Substitutions in a minibinder against a Lar family restriction alleviation protein

The target is a Lar family restriction alleviation protein from Enterobacterales, or possibly one domain of it. Its binding site combines a helix near the N-terminus with strands and loops farther along the chain.

Target sequence: MNSLTYLEWMKHLPKDDGSYSSCECPACGKKGLSYQYFGFDNGDIGWKVIWCETCKSGVKISRTKILEGASRLIDFQEQERFFETKPELKLIV

Starting binder, a 66-residue minibinder: NLELTEDDVRQIRRLATEMAKEGYSLEEFRDFLREHYFFDEENEEQFRLLESAYRIGRRIFERLLN

Here is the predicted structure of the unmutated complex.
Amino acid sequence: MNSLTYLEWMKHLPKDDGSYSSCECPACGKKGLSYQYFGFDNGDIGWKVIWCETCKSGVKISRTKILEGASRLIDFQEQERFFETKPELKLIV
Amino acid sequence: NLELTEDDVRQIRRLATEMAKEGYSLEEFRDFLREHYFFDEENEEQFRLLESAYRIGRRIFERLLN
């Protein structure tokens, strides 16, 4: 499988998070990207992963603004569990 | 206003190298990072570090061409 570059992922992503569900996967063309915010204790800066549920290709973005009120995983055990339930993800990190 | 982590620096340098390969300017790189990475605009030290990372990445790319 050809993998996308980090730049190819970043160029494809919409500017606001509300558009991910209508965004086409740059690897397979299927509509709908999922995402999950991960936080640090307090503040509006965290990190995120975005992925396609169809082909499981995705990207980690190590620094992003998290809008107030958005769901985020801060607890280490919750973060580990998230990834343990999704072993098929092929993330560019 | 977190400081740049090792992951941040690694991803930024990867992006800098990739954008240099595609002919983007330093200004285009900064605008792209601001849009997608959301750095604190009041933290000029962070922006100077990003510019340094771009210049290193571009120099590496130029050496690979020769």

The binder's first helix lies against target Tyr6 and Leu7 and reaches target Lys60, Ser62 and Arg63. Its second helix and the following loop meet target Met10, Lys15 and Lys65. All structures and binding changes described here come from computational modelling, and none is measured. Each variant is made from, and compared with, the best design so far, called the incumbent.

1. Binder Asp7, which forms a salt bridge with target Lys60, changes to Glu, and Phe38, a loop residue touching target Ile45 and Lys65, changes to Met. The pair is expected to hurt. Glu7 keeps the bridge and Met38 adds contact with target Arg63 and Thr64, but binder Asp8 loses its salt bridge to Arg63. That loss may outweigh the additions, though neither substitution can be singled out.

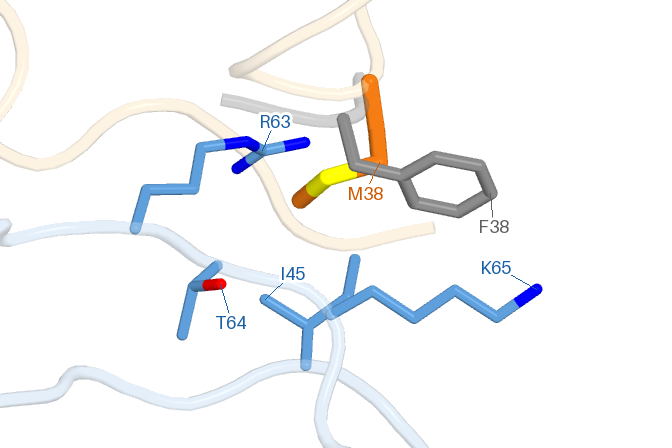
Phe38 to Met beside target Ile45, Arg63, Thr64 and Lys65, with the old side chain gray, the new one orange and target residues blue. The close-ups each come from a single predicted structure, whose polar contacts are dashed; the text follows the consensus of the predictions, so the two can differ.

2. The first helix takes Asp8 to Tyr and Met19 to Asn. Asp8 hydrogen-bonds to target Ser62 and pairs with Arg63, while Met19 rests against target Leu7. The predicted effect is negative, and the model cannot place the binder reliably. Removing both a charge pair and a hydrophobic contact is a plausible cause.

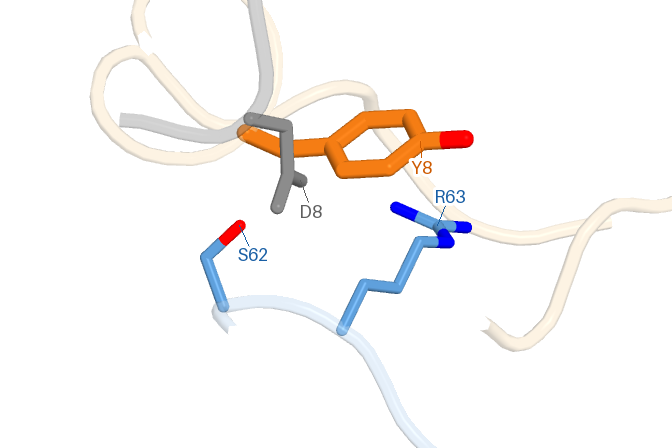
Asp8 to Tyr with target Ser62 and Arg63.

3. Binder Gln11 changes to Met. Its amide in the first helix hydrogen-bonds to target Tyr6 and Ser62 and to the backbone of Lys60 and Ser62. This is expected to hurt. Met11 touches only target Ile61. Although similar in length, methionine has no amide and probably leaves these polar groups without a partner.

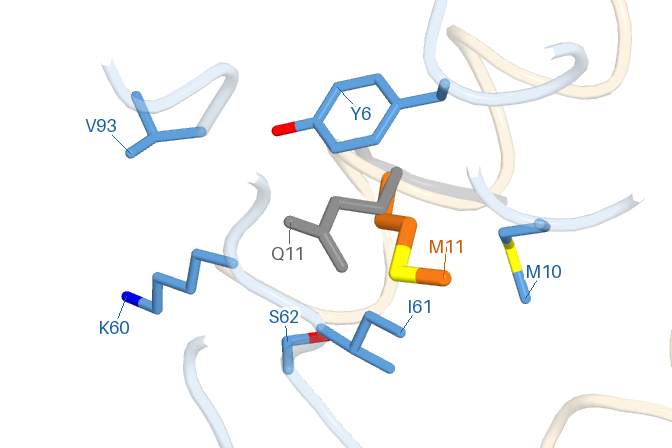
Gln11 to Met among target Tyr6, Met10, Lys60, Ile61, Ser62 and Val93.

4. This variant combines Phe32 to Met in the second helix with Tyr37 to Arg in the following loop. Phe32 touches target Leu7 and Met10, and binder Tyr37 hydrogen-bonds to target Tyr6 and touches Arg63. The predicted effect is positive, and the variant becomes the incumbent. Met32 lies against target Met10 and Lys11. Arg37 hydrogen-bonds to the target's Tyr37 and Thr64 and to the backbone of Lys15 and Lys65, while binder His36 gains bonds to target Met10 and Thr64. This network may offset the like charge of nearby target Lys48 and a lost salt bridge between binder Glu22 and target Lys11. The credit belongs to the pair.

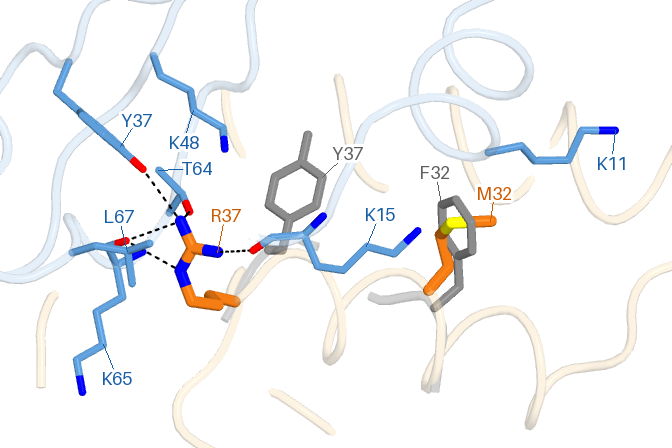
Tyr37 to Arg and Phe32 to Met with target Lys11, Lys15, Tyr37, Lys48, Thr64, Lys65 and Leu67.

5. Binder Glu18, which hydrogen-bonds from the first helix to the backbone of target Tyr6 and Leu7, changes to Gln. The substitution is expected to hurt. Gln18 still touches Leu7 but loses the bonds. Backbone NH groups are exposed at the start of a helix, as here, and a negative carboxylate probably caps them better than a neutral amide.

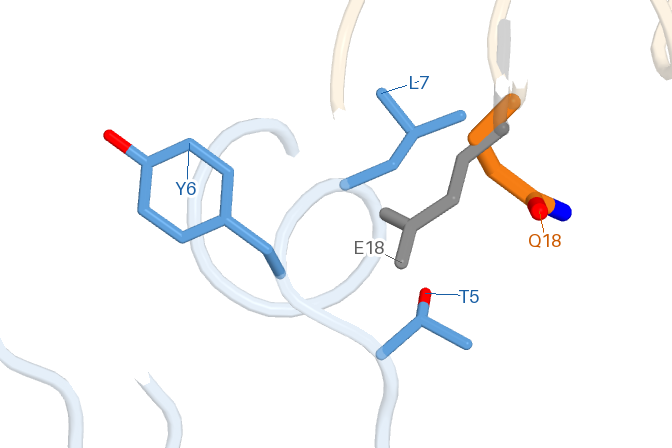
Glu18 to Gln with target Thr5, Tyr6 and Leu7.

6. Asp8 to Ser and Gln11 to Asn shorten two binder residues that bond to target Ser62, the first also reaching Arg63 and the second Tyr6. Their predicted effect is negative. Ser8 bonds to the Ser62 backbone but forms no salt bridge. Asn11 retains the side-chain bonds to Tyr6 and Ser62 but misses the target backbone and Val93. Both charge and reach may matter.

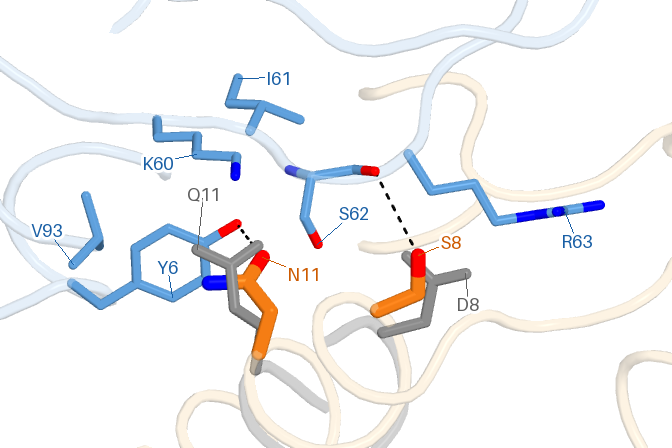
Gln11 to Asn and Asp8 to Ser with target Tyr6, Lys60, Ile61, Ser62, Arg63 and Val93.

7. Leu2 to Ile, in the binder's opening loop, accompanies Glu18 to Gln. Leu2 touches target Ile45 and bonds through its backbone to Arg63, while Glu18 caps the target helix. The combination is expected to hurt. Ile2 keeps its predecessor's contacts and adds target Phe40, but Gln18 again loses the cap, which could alone account for the result.

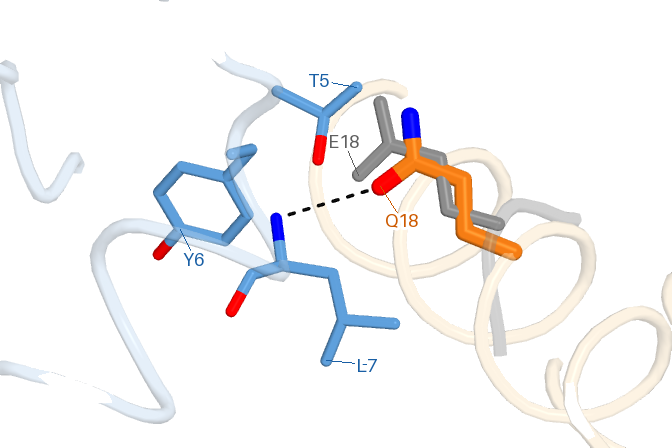
Glu18 to Gln beside target Thr5, Tyr6 and Leu7.

8. In the first helix, Arg14 changes to Met. The arginine lies against target Tyr6 and hydrogen-bonds to the backbone of the terminal Val93. Predicted binding is about the same, so the incumbent stays. Met14 keeps only the Tyr6 contact, suggesting that the bond to Val93 is dispensable.

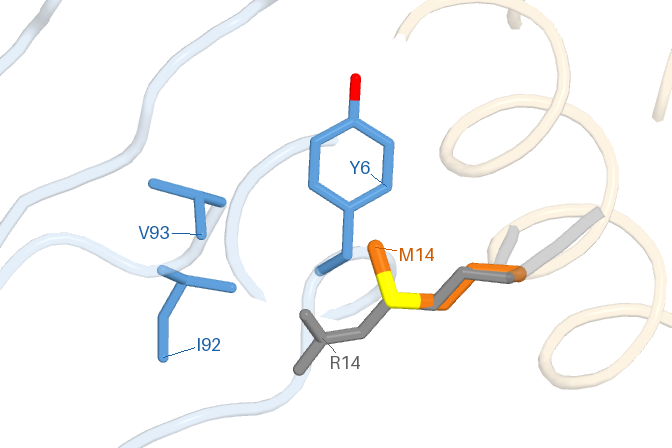
Arg14 to Met with target Tyr6, Ile92 and Val93.

9. Binder Arg14, beside target Tyr6 and Val93, changes to Leu, and Leu15, against target Tyr6, Leu7 and Met10, changes to Pro. The predicted effect is strongly negative. Leu14 makes no lasting contact, Pro15 touches only Tyr6, and binder Gln11 and Glu18 lose their bonds to that tyrosine. Proline lacks the backbone NH a helix needs and is the likelier cause, although it is not tested alone.

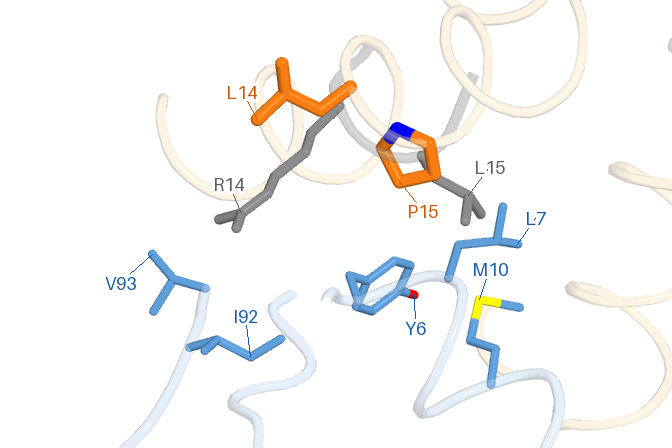
Leu15 to Pro and Arg14 to Leu with target Tyr6, Leu7, Met10, Ile92 and Val93.

10. Binder Phe38, which now touches target Arg63 and bonds to it through the backbone, changes to Glu. This is expected to hurt. Glu38 keeps backbone bonding and touches target Ile45, Thr64 and Lys65, but gains no salt bridge. Neighbouring Arg37 trades its bonds to target Lys15 and Tyr37 for Tyr6 and Ser62, so the added charge may be disturbing the loop.

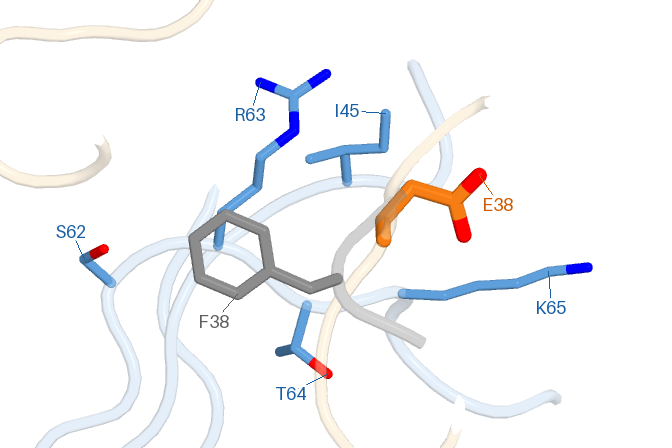
Phe38 to Glu with target Ile45, Ser62, Arg63, Thr64 and Lys65.

11. Leu4 to Tyr alters a residue in the binder's opening loop that rests against target Arg63. The predicted effect is neutral, and the substitution is not kept. Tyr4 makes the same contact, and its hydroxyl finds no target partner.

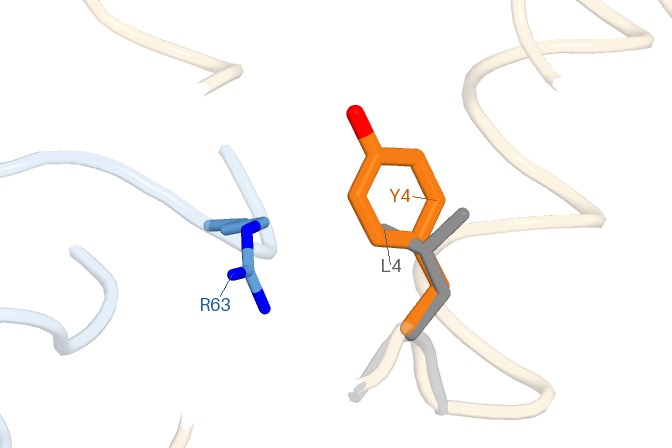
Leu4 to Tyr with target Arg63.

12. Binder Leu4 and Phe38, both touching target Arg63, each change to Gln. The pair is expected neither to help nor to hurt, leaving the incumbent in place. Gln4 bonds to the backbone of target Ser62, and Gln38 to target Tyr6 and the Arg63 backbone. Binder Glu3, Asp8 and Glu18 meanwhile lose hydrogen bonds, so gains and losses may cancel.

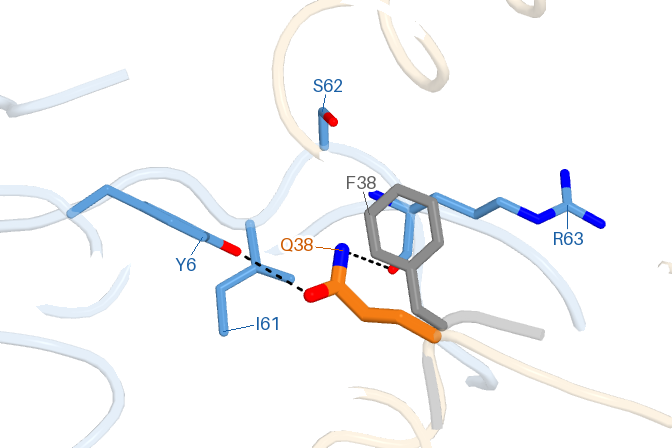
Phe38 to Gln with target Tyr6, Ile61, Ser62 and Arg63.

13. Glu18 to Arg and Met19 to Ile replace the binder's helix-capping residue and its neighbour against target Leu7. These are expected to hurt greatly, and no dependable arrangement of the complex emerges. A positive side chain should suit the exposed backbone NH groups poorly, though the branched isoleucine may also contribute.

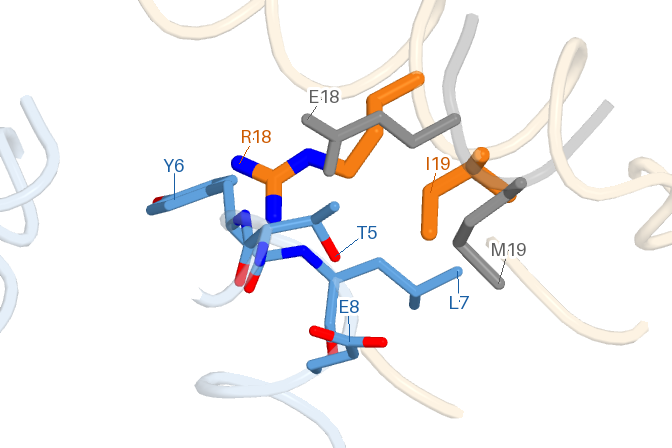
Glu18 to Arg and Met19 to Ile, overlaid on the incumbent's pose, with target Thr5, Tyr6, Leu7 and Glu8.

14. Binder Phe38, next to target Arg63, changes to Tyr. Predicted binding is essentially unchanged, and Phe stays. Tyr38 preserves the Arg63 contacts, touches target Ile61 and hydrogen-bonds to Ser62. The hydroxyl seems to fit, but its bond may only repay the cost of leaving water.

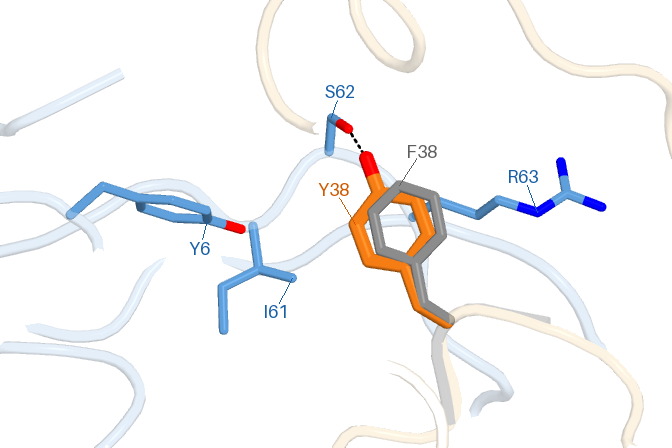
Phe38 to Tyr with target Tyr6, Ile61, Ser62 and Arg63.

15. Gln11 to Tyr replaces the binder amide linking target Tyr6, Lys60 and Ser62. The predicted effect is large and negative. Tyr11 bonds to Tyr6 and touches Ser62 but misses the target backbone, and binder Asp8 and Glu18 also lose hydrogen bonds. The ring is probably too bulky for this spot and displaces its neighbours.

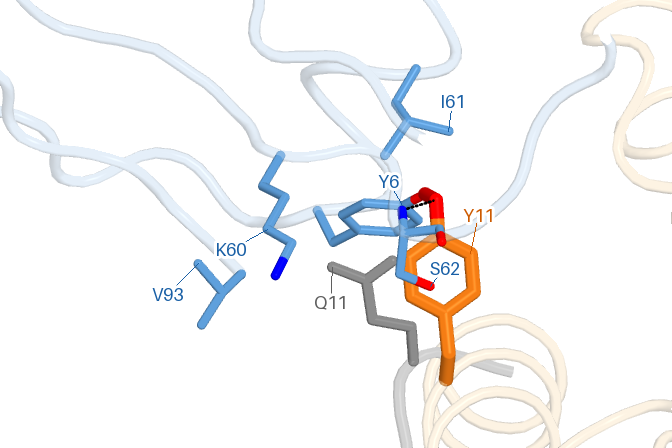
Gln11 to Tyr with target Tyr6, Lys60, Ile61, Ser62 and Val93.

16. Binder Leu4, against target Arg63, changes to Phe. This is expected to help, and the variant becomes the incumbent. Phe4 also touches Arg63. Elsewhere, binder His36 gains contact with target Leu13, and Arg37 loses its bond to target Lys15. An aromatic ring can stack on arginine, but tyrosine brings no predicted gain here, so the contacts do not fully explain the result.

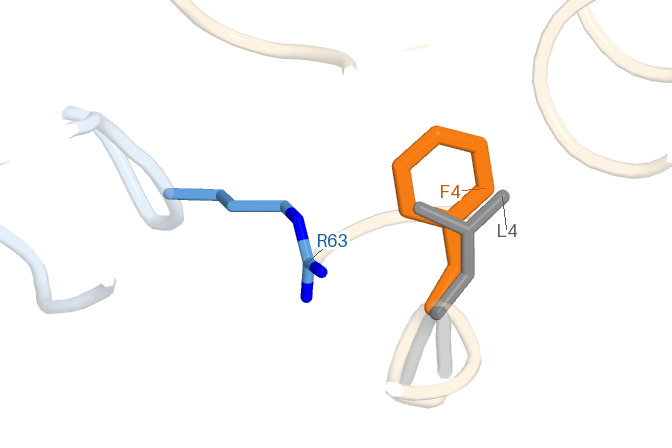
Leu4 to Phe with target Arg63.

17. Binder Leu15 and Glu35 both change to Thr. Leu15 covers target Tyr6, Leu7 and Met10, and Glu35, in the second helix, forms a salt bridge with target Lys15. The predicted effect is strongly negative, and the binder's position becomes uncertain. Threonine is probably too short and polar to replace the leucine, and it cannot supply the glutamate's charge.

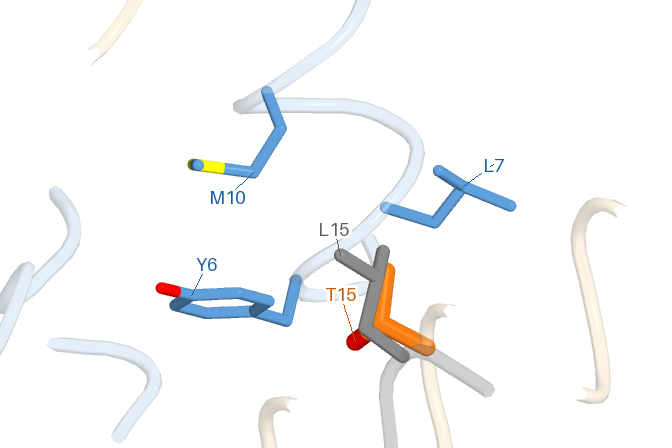
Leu15 to Thr with target Tyr6, Leu7 and Met10.

18. Glu18 to Gln is paired with Glu35 to Asp, altering the binder's cap on the target helix and its partner for target Lys15. The variant is expected to hurt substantially. Asp35 keeps the salt bridge, but Gln18 touches target Thr5 and Leu7 without capping them, and binder Asp7 loses its bridge to target Lys60. The lost cap likely contributes, and the shorter Asp35 may add strain.

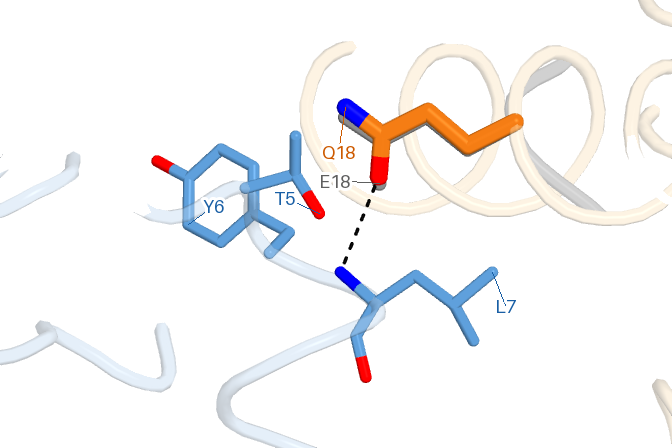
Glu18 to Gln near target Thr5, Tyr6 and Leu7.

19. Binder Glu27, in the second helix and without persistent target contact, changes to Gln. The predicted effect is negative. Gln27 is likewise clear of the target, and binder Arg37 regains its bond to target Lys15. The contacts do not explain this outcome.

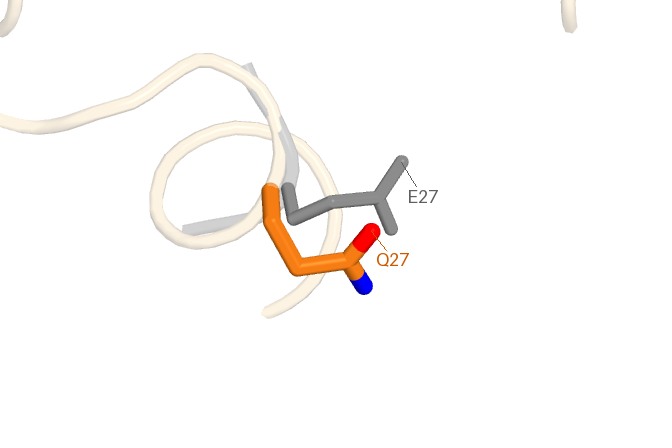
Glu27 to Gln, with no target residue close enough to draw.

The best design is variant 16, carrying Leu4 to Phe, Phe32 to Met and Tyr37 to Arg. Its interface is modelled with confidence, and its predicted binding is far better than that of the starting design.

Final sequence: NLEFTEDDVRQIRRLATEMAKEGYSLEEFRDMLREHRFFDEENEEQFRLLESAYRIGRRIFERLLN

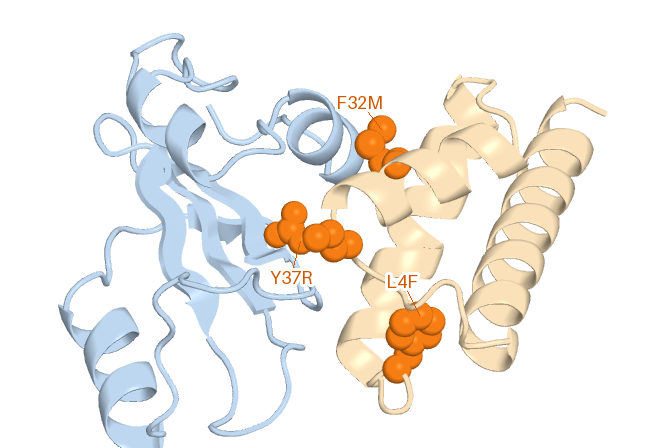
The final complex, with the target pale blue, the binder pale orange and side chains that differ from the start as orange spheres.

The predictions favor a first helix with Gln11 reaching target Tyr6, Ser62 and the nearby backbone, and Glu18 capping the target helix. They also appear to favor hydrophobic Leu15 and Met19 over the patch around target Leu7, and acidic Asp8 and Glu35 facing target Arg63 and Lys15, although these positions change only in combination. Phe4 is preferred against target Arg63, and Met32 with Arg37 is favored as a pair. Binder position 14 tolerates Met, and position 38 tolerates Tyr. The predictions argue against replacing the amide at binder position 11, removing the negative charge at 18 or 27, placing Glu at 38 and, probably, putting proline in the first helix.